# Minibinder variants against protein vraC

The target is protein vraC from Mammaliicoccus.

Target sequence: MRHYLNDGKEKIEVLFNLKDVENYKMLVSINEDSLYVPPLYIAKVWPKFKIFSRYINKEIILRETEVNSYKGLKVDIPYNATLYKETSKQLKKYKLHTFCLMISKDKTTYLKIKQNFVEKSEY

Starting binder: MRRYIQLLYLRQPKITDGDAKELANEAVRLTRQTSRAVGLVVTVRRGRAGGMPEVQIDIEVFEPDN

A model of the two together, with the target as the first chain:
């Protein structure tokens, strides 16, 4: 089920079950009774990727999150989730990381999330 | 007191006023879950990016120094 692409991208299959999505909607006070997955719920997929694991125990600050939703994601439908590191930049005492997560099925891109976070350099 | 800003953008073919409000609430909850914030200042802007409707949420986060 987990695949590593030659270019360092990590691809997994994801499924957003109805119960978990409905529990999330209740927590964030979304009152829509729909079979669509709220775009920000997709942030819960990040910990499933090993390429991201080296940052879990570090002190990081989320700086910017871009969510481009082209087509609604439905509950209980399997999708492909591909994560890759787009860039790393050193700015004085900080290191900036940009990761891109793409949710797709067949040839269609449903959602792209680009996330920038700051890792404080040594000192 | 440590201060920083988190930016969140949502772009999709249609964004209602309800969608924008829900996004702001989600962004605040995510920020509280991923920080030690004792205060937040939230700004919501609506616009377009490359022809696609957009909501931008700026969250100014105030945390203890520890």
């Amino acid at each position: 089920m987990r695949h590593y692409l030659n270019d360092g991208k990590e691809k997994i299959e994801v499924l957003f079950n109805l119960k978990d999505v409905e529990n999330y909607k209740m927590l964030v006070s979304i009152n829509e009774d729909s079979l669509y997955v709220p775009p920000l719920y997709i942030a819960k997929v990040w910990p499933k990727f090993k390429i991201f694991s080296r940052y879990i125990n570090k002190e990081i600050i989320l700086r910017e999150t871009e969510v481009n939703s082209y087509k609604g994601l439905k509950v209980d439908i399997p999708y492909n989730a591909t994560l890759y590191k787009e860039t790393s930049k050193q700015l004085k005492k900080y290191k900036l990381h940009t990761f891109c997560l793409m949710i797709s099925k067949d040839k269609t891109t449903y959602l792209k999330i680009k996330q920038n976070f700051v890792e404080k350099s040594e000192y | 007191m440590r201060r920083y800003i988190q930016l969140l953008y949502l772009r999709q073919p249609k964004i209602t006023d309800g969608d924008a409000k829900e996004l702001a609430n989600e962004a605040v909850r995510l920020t509280r879950q991923t920080s030690r914030a004792v205060g937040l200042v939230v700004t919501v802007r609506r616009g377009r990016a490359g022809g696609m409707p957009e909501v931008q949420i700026d969250i100014e986060v105030f945390e203890p120094d520890n």

All structures and binding outcomes here are predictions, with no experimental measurements behind them.

## Step 1: L23->R/E26->V

The complex bearing L23->R/E26->V is likely far looser than with the starting design, which stays the parent. In the parent's helix, L23 rests against target L40, while E26 hydrogen-bonds to target Y24 and lies against V28, I30 and L40. The variant has no reliable pose. A charge beside this greasy patch, a shorter side chain at 26, or both may be responsible.

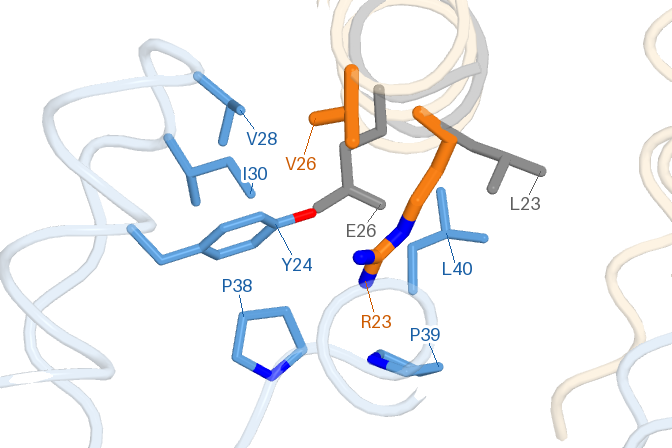
L23->R/E26->V near target Y24, V28, I30 and L40, with old side chains gray, new ones orange and target residues blue. Here and below, any dashes link polar atoms that lie close in one sampled model; the discussion ignores those that don't recur across predictions.

## Step 2: Q6->V/Y9->E/E26->L

For Q6->V/Y9->E/E26->L, the model expects binding to fall sharply. Valine cannot reproduce binder Q6's hydrogen bond to the target L62 backbone, nor leucine E26's bond to target Y24. Binder Y9 lies across target E64 and E66, which could repel a glutamate. No dependable pose emerges to separate these possibilities.

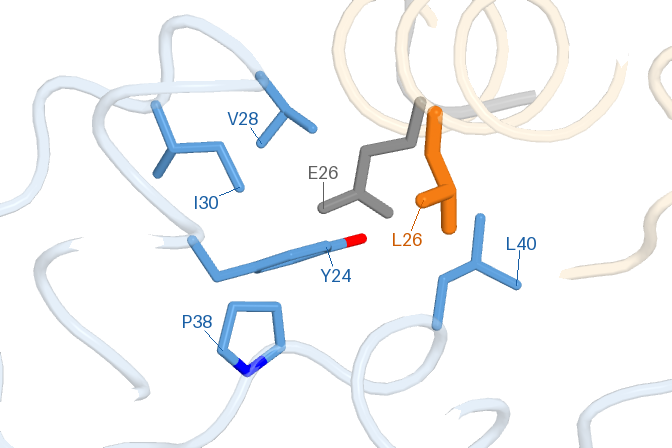
E26->L, overlaid on the parent's pose, near target Y24, V28, I30 and L40.

## Step 3: I5->T/R11->N

The call for I5->T/R11->N is that predicted binding is far down. Binder I5 makes a backbone hydrogen bond to target R63. Binder R11 forms a salt bridge with target E66 and a hydrogen bond with N68. The variant cannot be placed reliably, but short, neutral asparagine would forfeit that salt bridge.

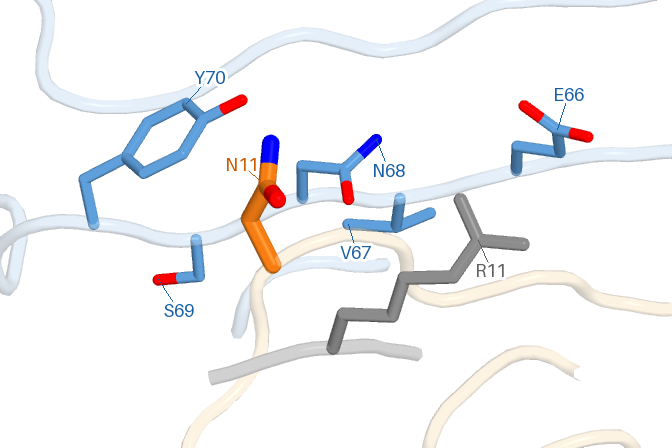
R11->N, overlaid on the parent's pose, near target E66, N68 and S69.

## Step 4: G18->R

The status of G18->R is diminished predicted affinity versus the parent. Binder G18, in the helix, has no stable contact with the target, and the variant's placement is uncertain. The contacts do not explain the loss.

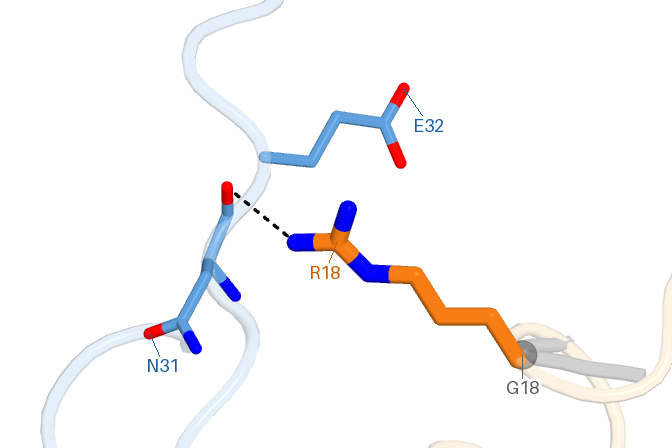
G18->R near target N31 and E32.

## Step 5: Y4->W/Y9->N

With Y4->W/Y9->N in place, the binder is predicted to underperform the parent badly. Binder Y4 leans on target I61, and Y9 covers target E64 and E66. No convincing pose results. Tryptophan may be too bulky, or asparagine too small to replace the ring's packing.

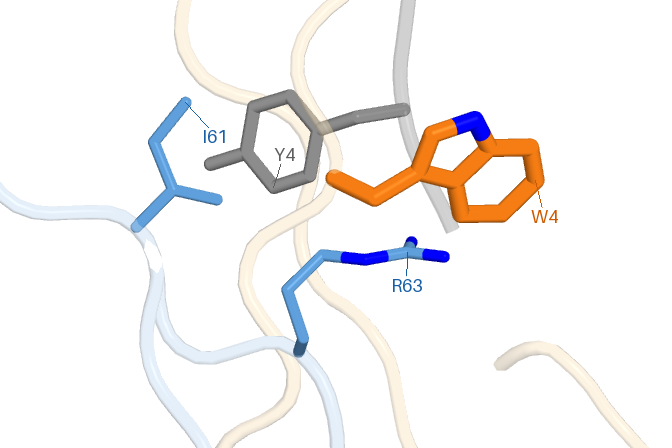
Y4->W, overlaid on the parent's pose, near target I61 and R63.

## Step 6: Q12->Y/P13->N

The modelled complex bearing Q12->Y/P13->N is likely much looser than the parent's. Binder Q12 sits against target S69, and P13, in the following loop, grazes target S69 and Y70. The variant has no trustworthy pose. Added bulk or the loss of proline's rigidity could unsettle the end of the strand.

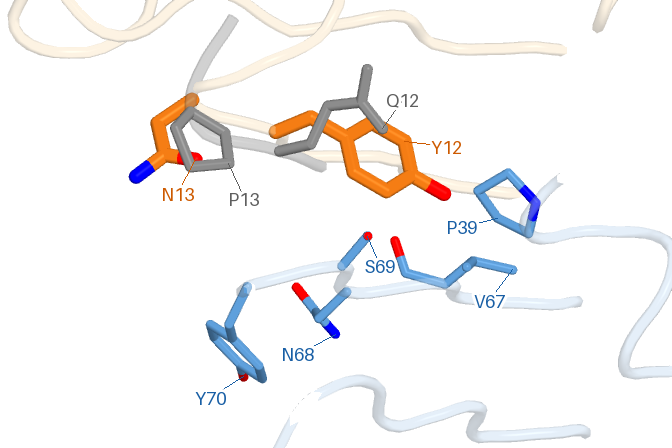
Q12->Y/P13->N, overlaid on the parent's pose, near target P39, S69 and Y70.

## Step 7: L7->R/E26->F

For L7->R/E26->F, the model expects binding to rise, and this variant becomes the parent. Binder R7 keeps the backbone pairing with target R63 and T65 but drops leucine's packing on E64. Binder F26 retains only target L40 among E26's partners. Binder I5, L8 and R29 also lose contact with target R63, L40 and V28, respectively.

These losses do not explain a gain. Arginine may suit the acidic target strand, though no salt bridge appears and neither change is isolated.

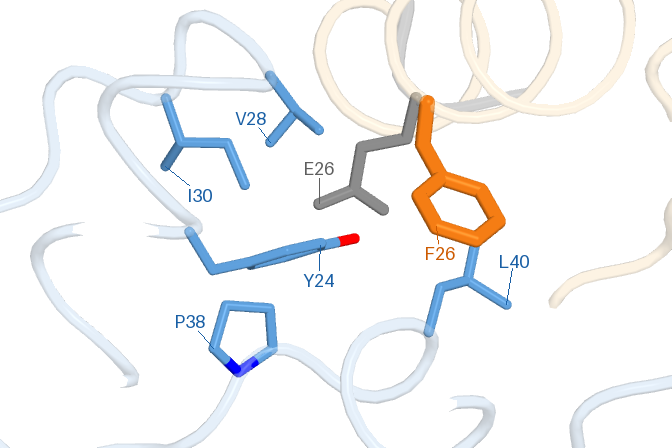
E26->F near target Y24, V28, I30 and L40.

## Step 8: L10->I/G18->R/F26->Q

The computed call for L10->I/G18->R/F26->Q is that binding is up, and all three changes carry forward. Binder Q26 restores the hydrogen bond to target Y24 and packing on Y24, V28 and I30. Binder I10 only brushes target V67, and R18 only brushes target N31. Elsewhere, binder L8 regains target L40 and R29 engages target V28 and S29, while binder Q12, E22 and L23 lose packing.

Glutamine plausibly helps by offering glutamate's reach without its charge, but the credit belongs to the set. G18->R, unfavorable alone in step 4, is at least tolerated here.

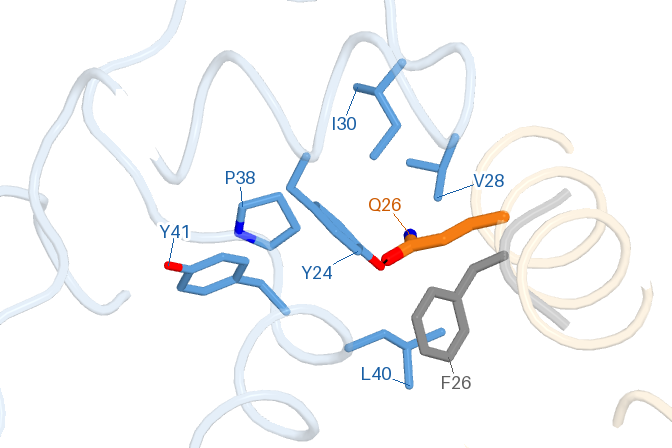
F26->Q near target Y24, V28, I30 and L40.

## Step 9: R11->L/E22->R

Predicted affinity for R11->L/E22->R stands greatly diminished versus the parent. Replacing binder E22 removes a like charge near target E32, but leucine cannot keep binder R11's salt bridge to target E66. No reliable pose is found. As in step 3, losing R11 is a plausible but unisolated cause.

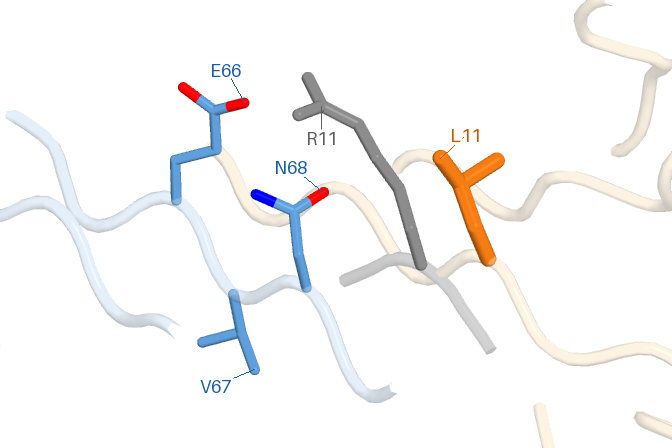
R11->L near target E66, V67 and N68.

## Step 10: Y4->M/R18->Y/R29->T

With Y4->M/R18->Y/R29->T in place, the binder roughly matches the parent in predicted binding, so the parent stays. Binder M4 still meets target I61, and Y18 has no lasting contact. Binder T29 packs against target L27 and V28 but lacks arginine's hydrogen bond to S29. Packing gained by binder I10 and E22 may offset that lost by binder L30.

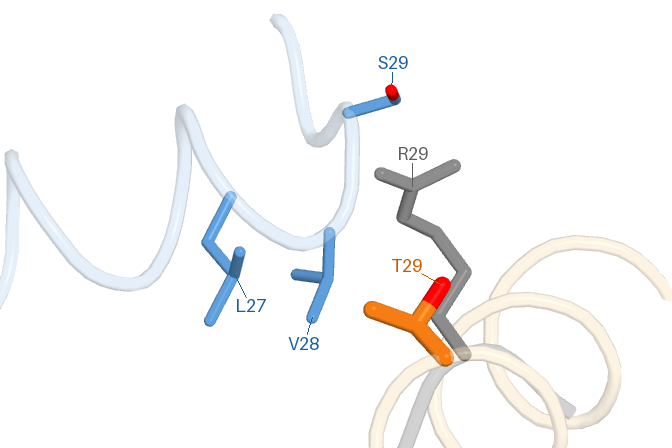
R29->T near target L27, V28 and S29.

## Step 11: Q26->R/R29->M

The complex bearing Q26->R/R29->M is predicted to be looser than the parent's. Binder R26 keeps only target I30, losing Y24, V28 and L40. Binder M29 keeps target V28 but loses S29. Binder L30 and Q33 also shed contacts, suggesting that the helix sits less snugly.

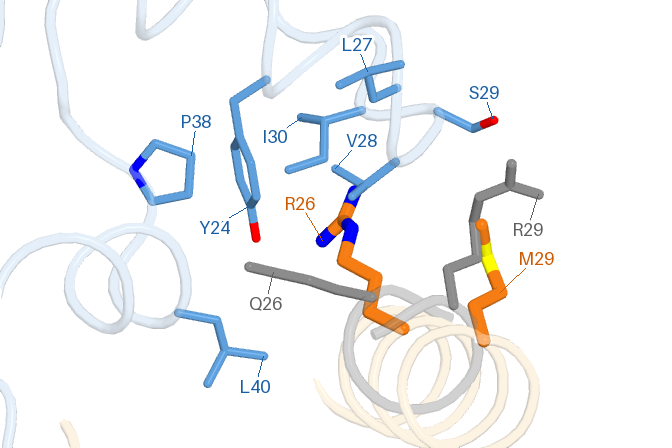
Q26->R/R29->M near target Y24, V28, S29, I30 and L40.

## Step 12: R2->K/Y9->R/Q12->P

For R2->K/Y9->R/Q12->P, the model expects binding to fall steeply. In the parent, R2 forms a salt bridge with target E59, Y9 covers target E64 and E66, and Q12 skims target P39 and S69. The variant's pose is unresolved. Its charges look compatible, so the lost ring or proline's distortion of the strand may matter more.

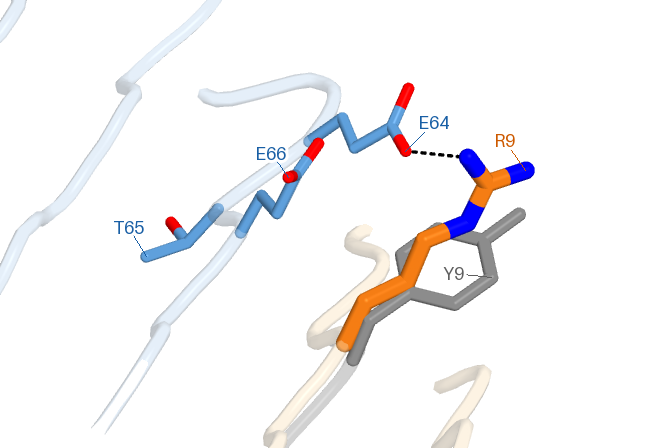
Y9->R near target E64, T65 and E66.

## Step 13: L8->F

The call for L8->F is that predicted binding is up, making this the new parent. Binder L8 touches target L40 and T65, whereas F8 settles on T65 alone. Binder Q6, I10 and R11 gain packing on target L62, V67 and E66, respectively. Binder Q26 and R29 lose their hydrogen bonds to target Y24 and S29, and binder L30 leaves target V28. This single change owns the gain, perhaps because the ring seats the paired strands better.

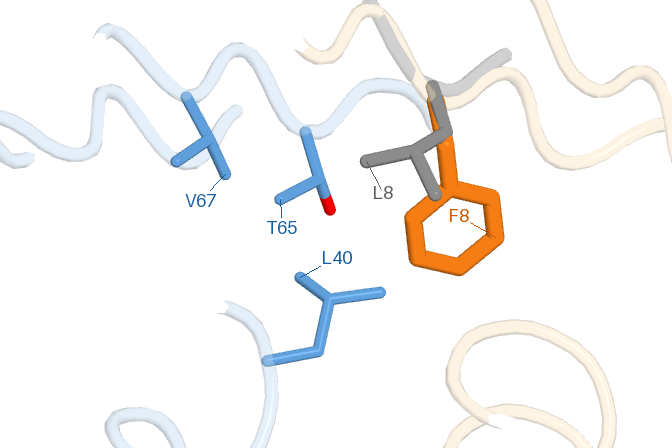
L8->F near target L40, T65 and V67.

## Step 14: Q6->R/Q26->E

The status of Q6->R/Q26->E is sharply diminished predicted affinity versus the parent. Binder R6 keeps glutamine's contacts with target L62. Binder E26 gains target I30 and a hydrogen bond to Y24, but loses V28. Binder N25 also leaves target V28, and R29 leaves target Y24. Partly burying a carboxylate in this hydrophobic patch may cost more than the hydrogen bond repays.

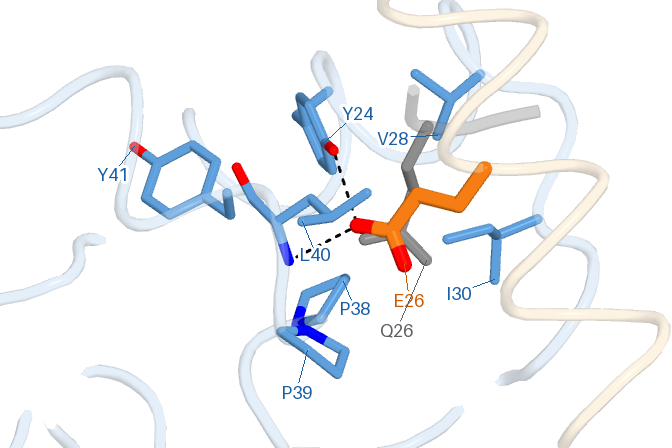
Q26->E near target Y24, V28, I30 and L40.

## Step 15: Q6->E

With Q6->E in place, the binder is expected to underperform the parent. Binder E6 still touches target L62 but loses the hydrogen bond to its backbone, probably because glutamate lacks a side-chain donor. Binder Q26 regains its bond to target Y24, while binder N25 loses packing on target V28.

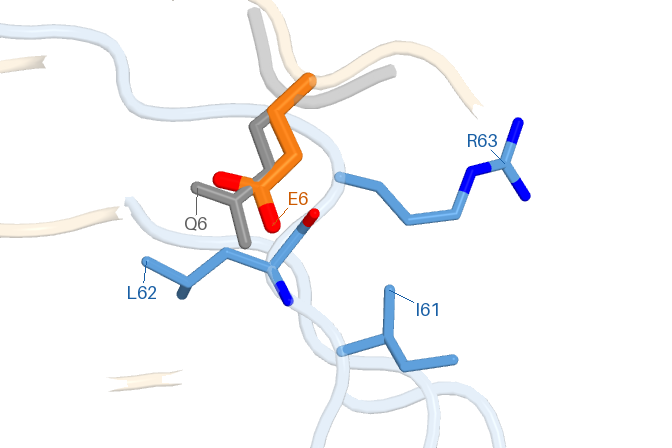
Q6->E near target I61, L62 and R63.

## Step 16: L30->F

The modelled complex bearing L30->F is likely about as tight as the parent's. Binder F30 keeps target A43 and also reaches L62, while binder I10 picks up target L40. The extra hydrophobic contact brings no clear benefit, and the change is not kept.

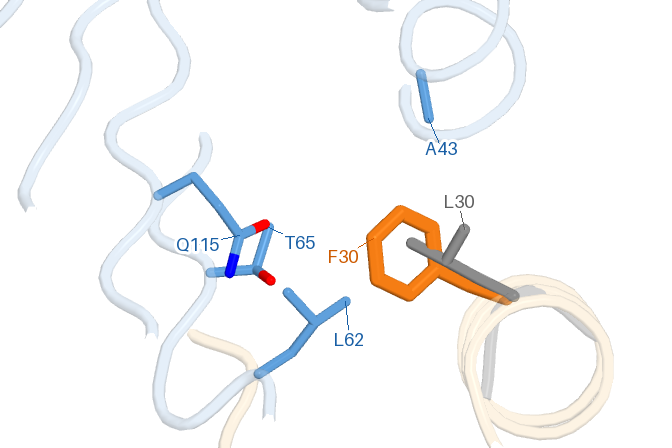
L30->F near target A43, L62, T65 and Q115.

## Step 17: E22->L

For E22->L, the model expects binding to hold, and the parent stays. Binder L22 rests on target I30 as glutamate does, without the like charge near target E32. That repulsion therefore seems to cost little.

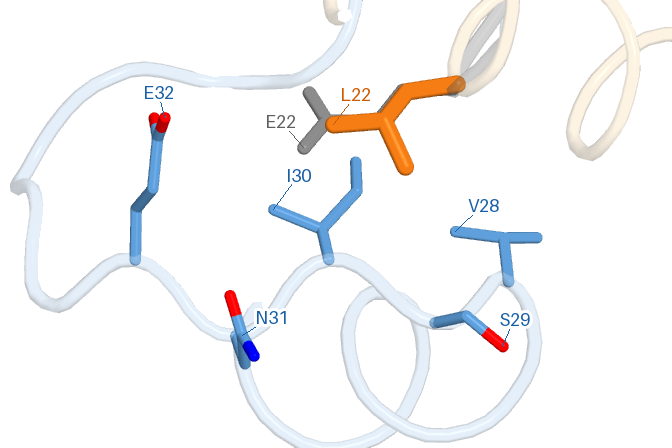
E22->L near target I30 and E32.

## Step 18: Q6->R/R29->Y

The computed call for Q6->R/R29->Y is flat binding, so neither change is kept. Binder R6 preserves the hydrogen bond to the target L62 backbone, and Y29 covers target Y24, L27 and V28 as arginine does. Binder I10 gains target L40 and Q26 bonds to target Y24, while N25 loses packing on target V28. Tolerance of R6 here points to Q26->E as the likelier problem in step 14.

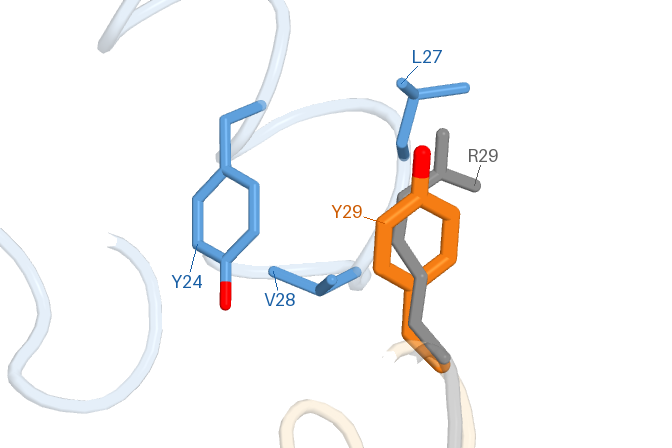
R29->Y near target Y24, L27 and V28.

## Step 19: F8->T/R11->I

Predicted affinity for F8->T/R11->I stands diminished versus the parent. Binder T8 touches target L40 and T65. Binder I11 keeps the backbone pairing and packing, but loses the salt bridge to target E66 and the hydrogen bond to N68. Binder L30 and M52 also leave target A43 and Y70. Losing either the ring or the arginine could account for the drop.

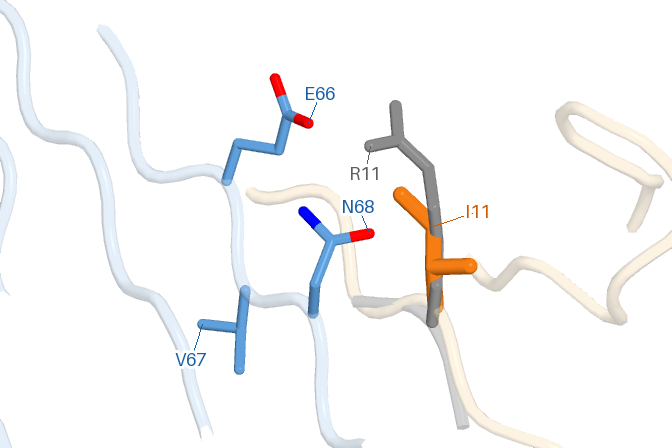
R11->I near target E66, V67 and N68.

## The final design

The best-ranked design is the step 13 variant, carrying L7->R/L8->F/L10->I/G18->R/E26->Q relative to the start. Its predicted binding is far better than the start's, and its interface is modelled with confidence.

Final sequence: MRRYIQRFYIRQPKITDRDAKELANQAVRLTRQTSRAVGLVVTVRRGRAGGMPEVQIDIEVFEPDN

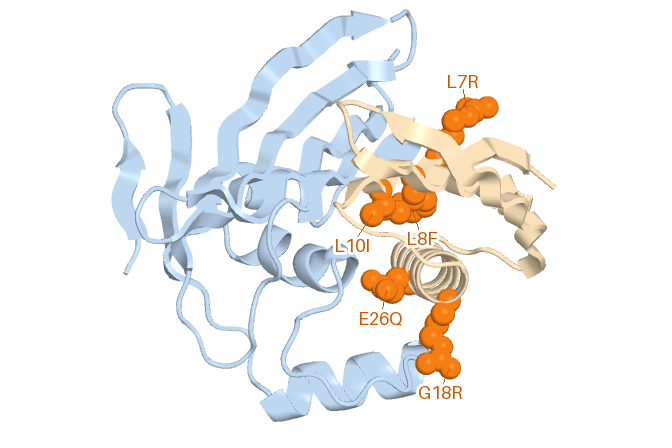
The final complex, with the target pale blue, the binder pale orange and side chains that differ from the start as orange spheres.

## What this target wants

The predictions favor a binder strand whose positions 7, 9 and 11 pair backbone to backbone with target R63, T65, V67 and S69. Binder position 6 appears to want a hydrogen-bond donor for the target L62 backbone, and position 8 does better with phenylalanine than leucine against target T65. Binder Y9 and R11 cover the acidic face formed by target E64 and E66. Every variant replacing either ranks lower, though always alongside other changes.

On the binder helix, the predictions favor neutral, polar glutamine at 26, against target Y24, V28 and L40. Binder positions 22, 29 and 30 are more permissive, accepting leucine at 22, phenylalanine at 30 and, in combinations, threonine or tyrosine at 29.

They disfavor glutamate at binder position 6 and, less certainly because the changes are grouped, a charge at 23 or 26 and tyrosine or proline at 12. Added contacts alone do not guarantee better predicted binding.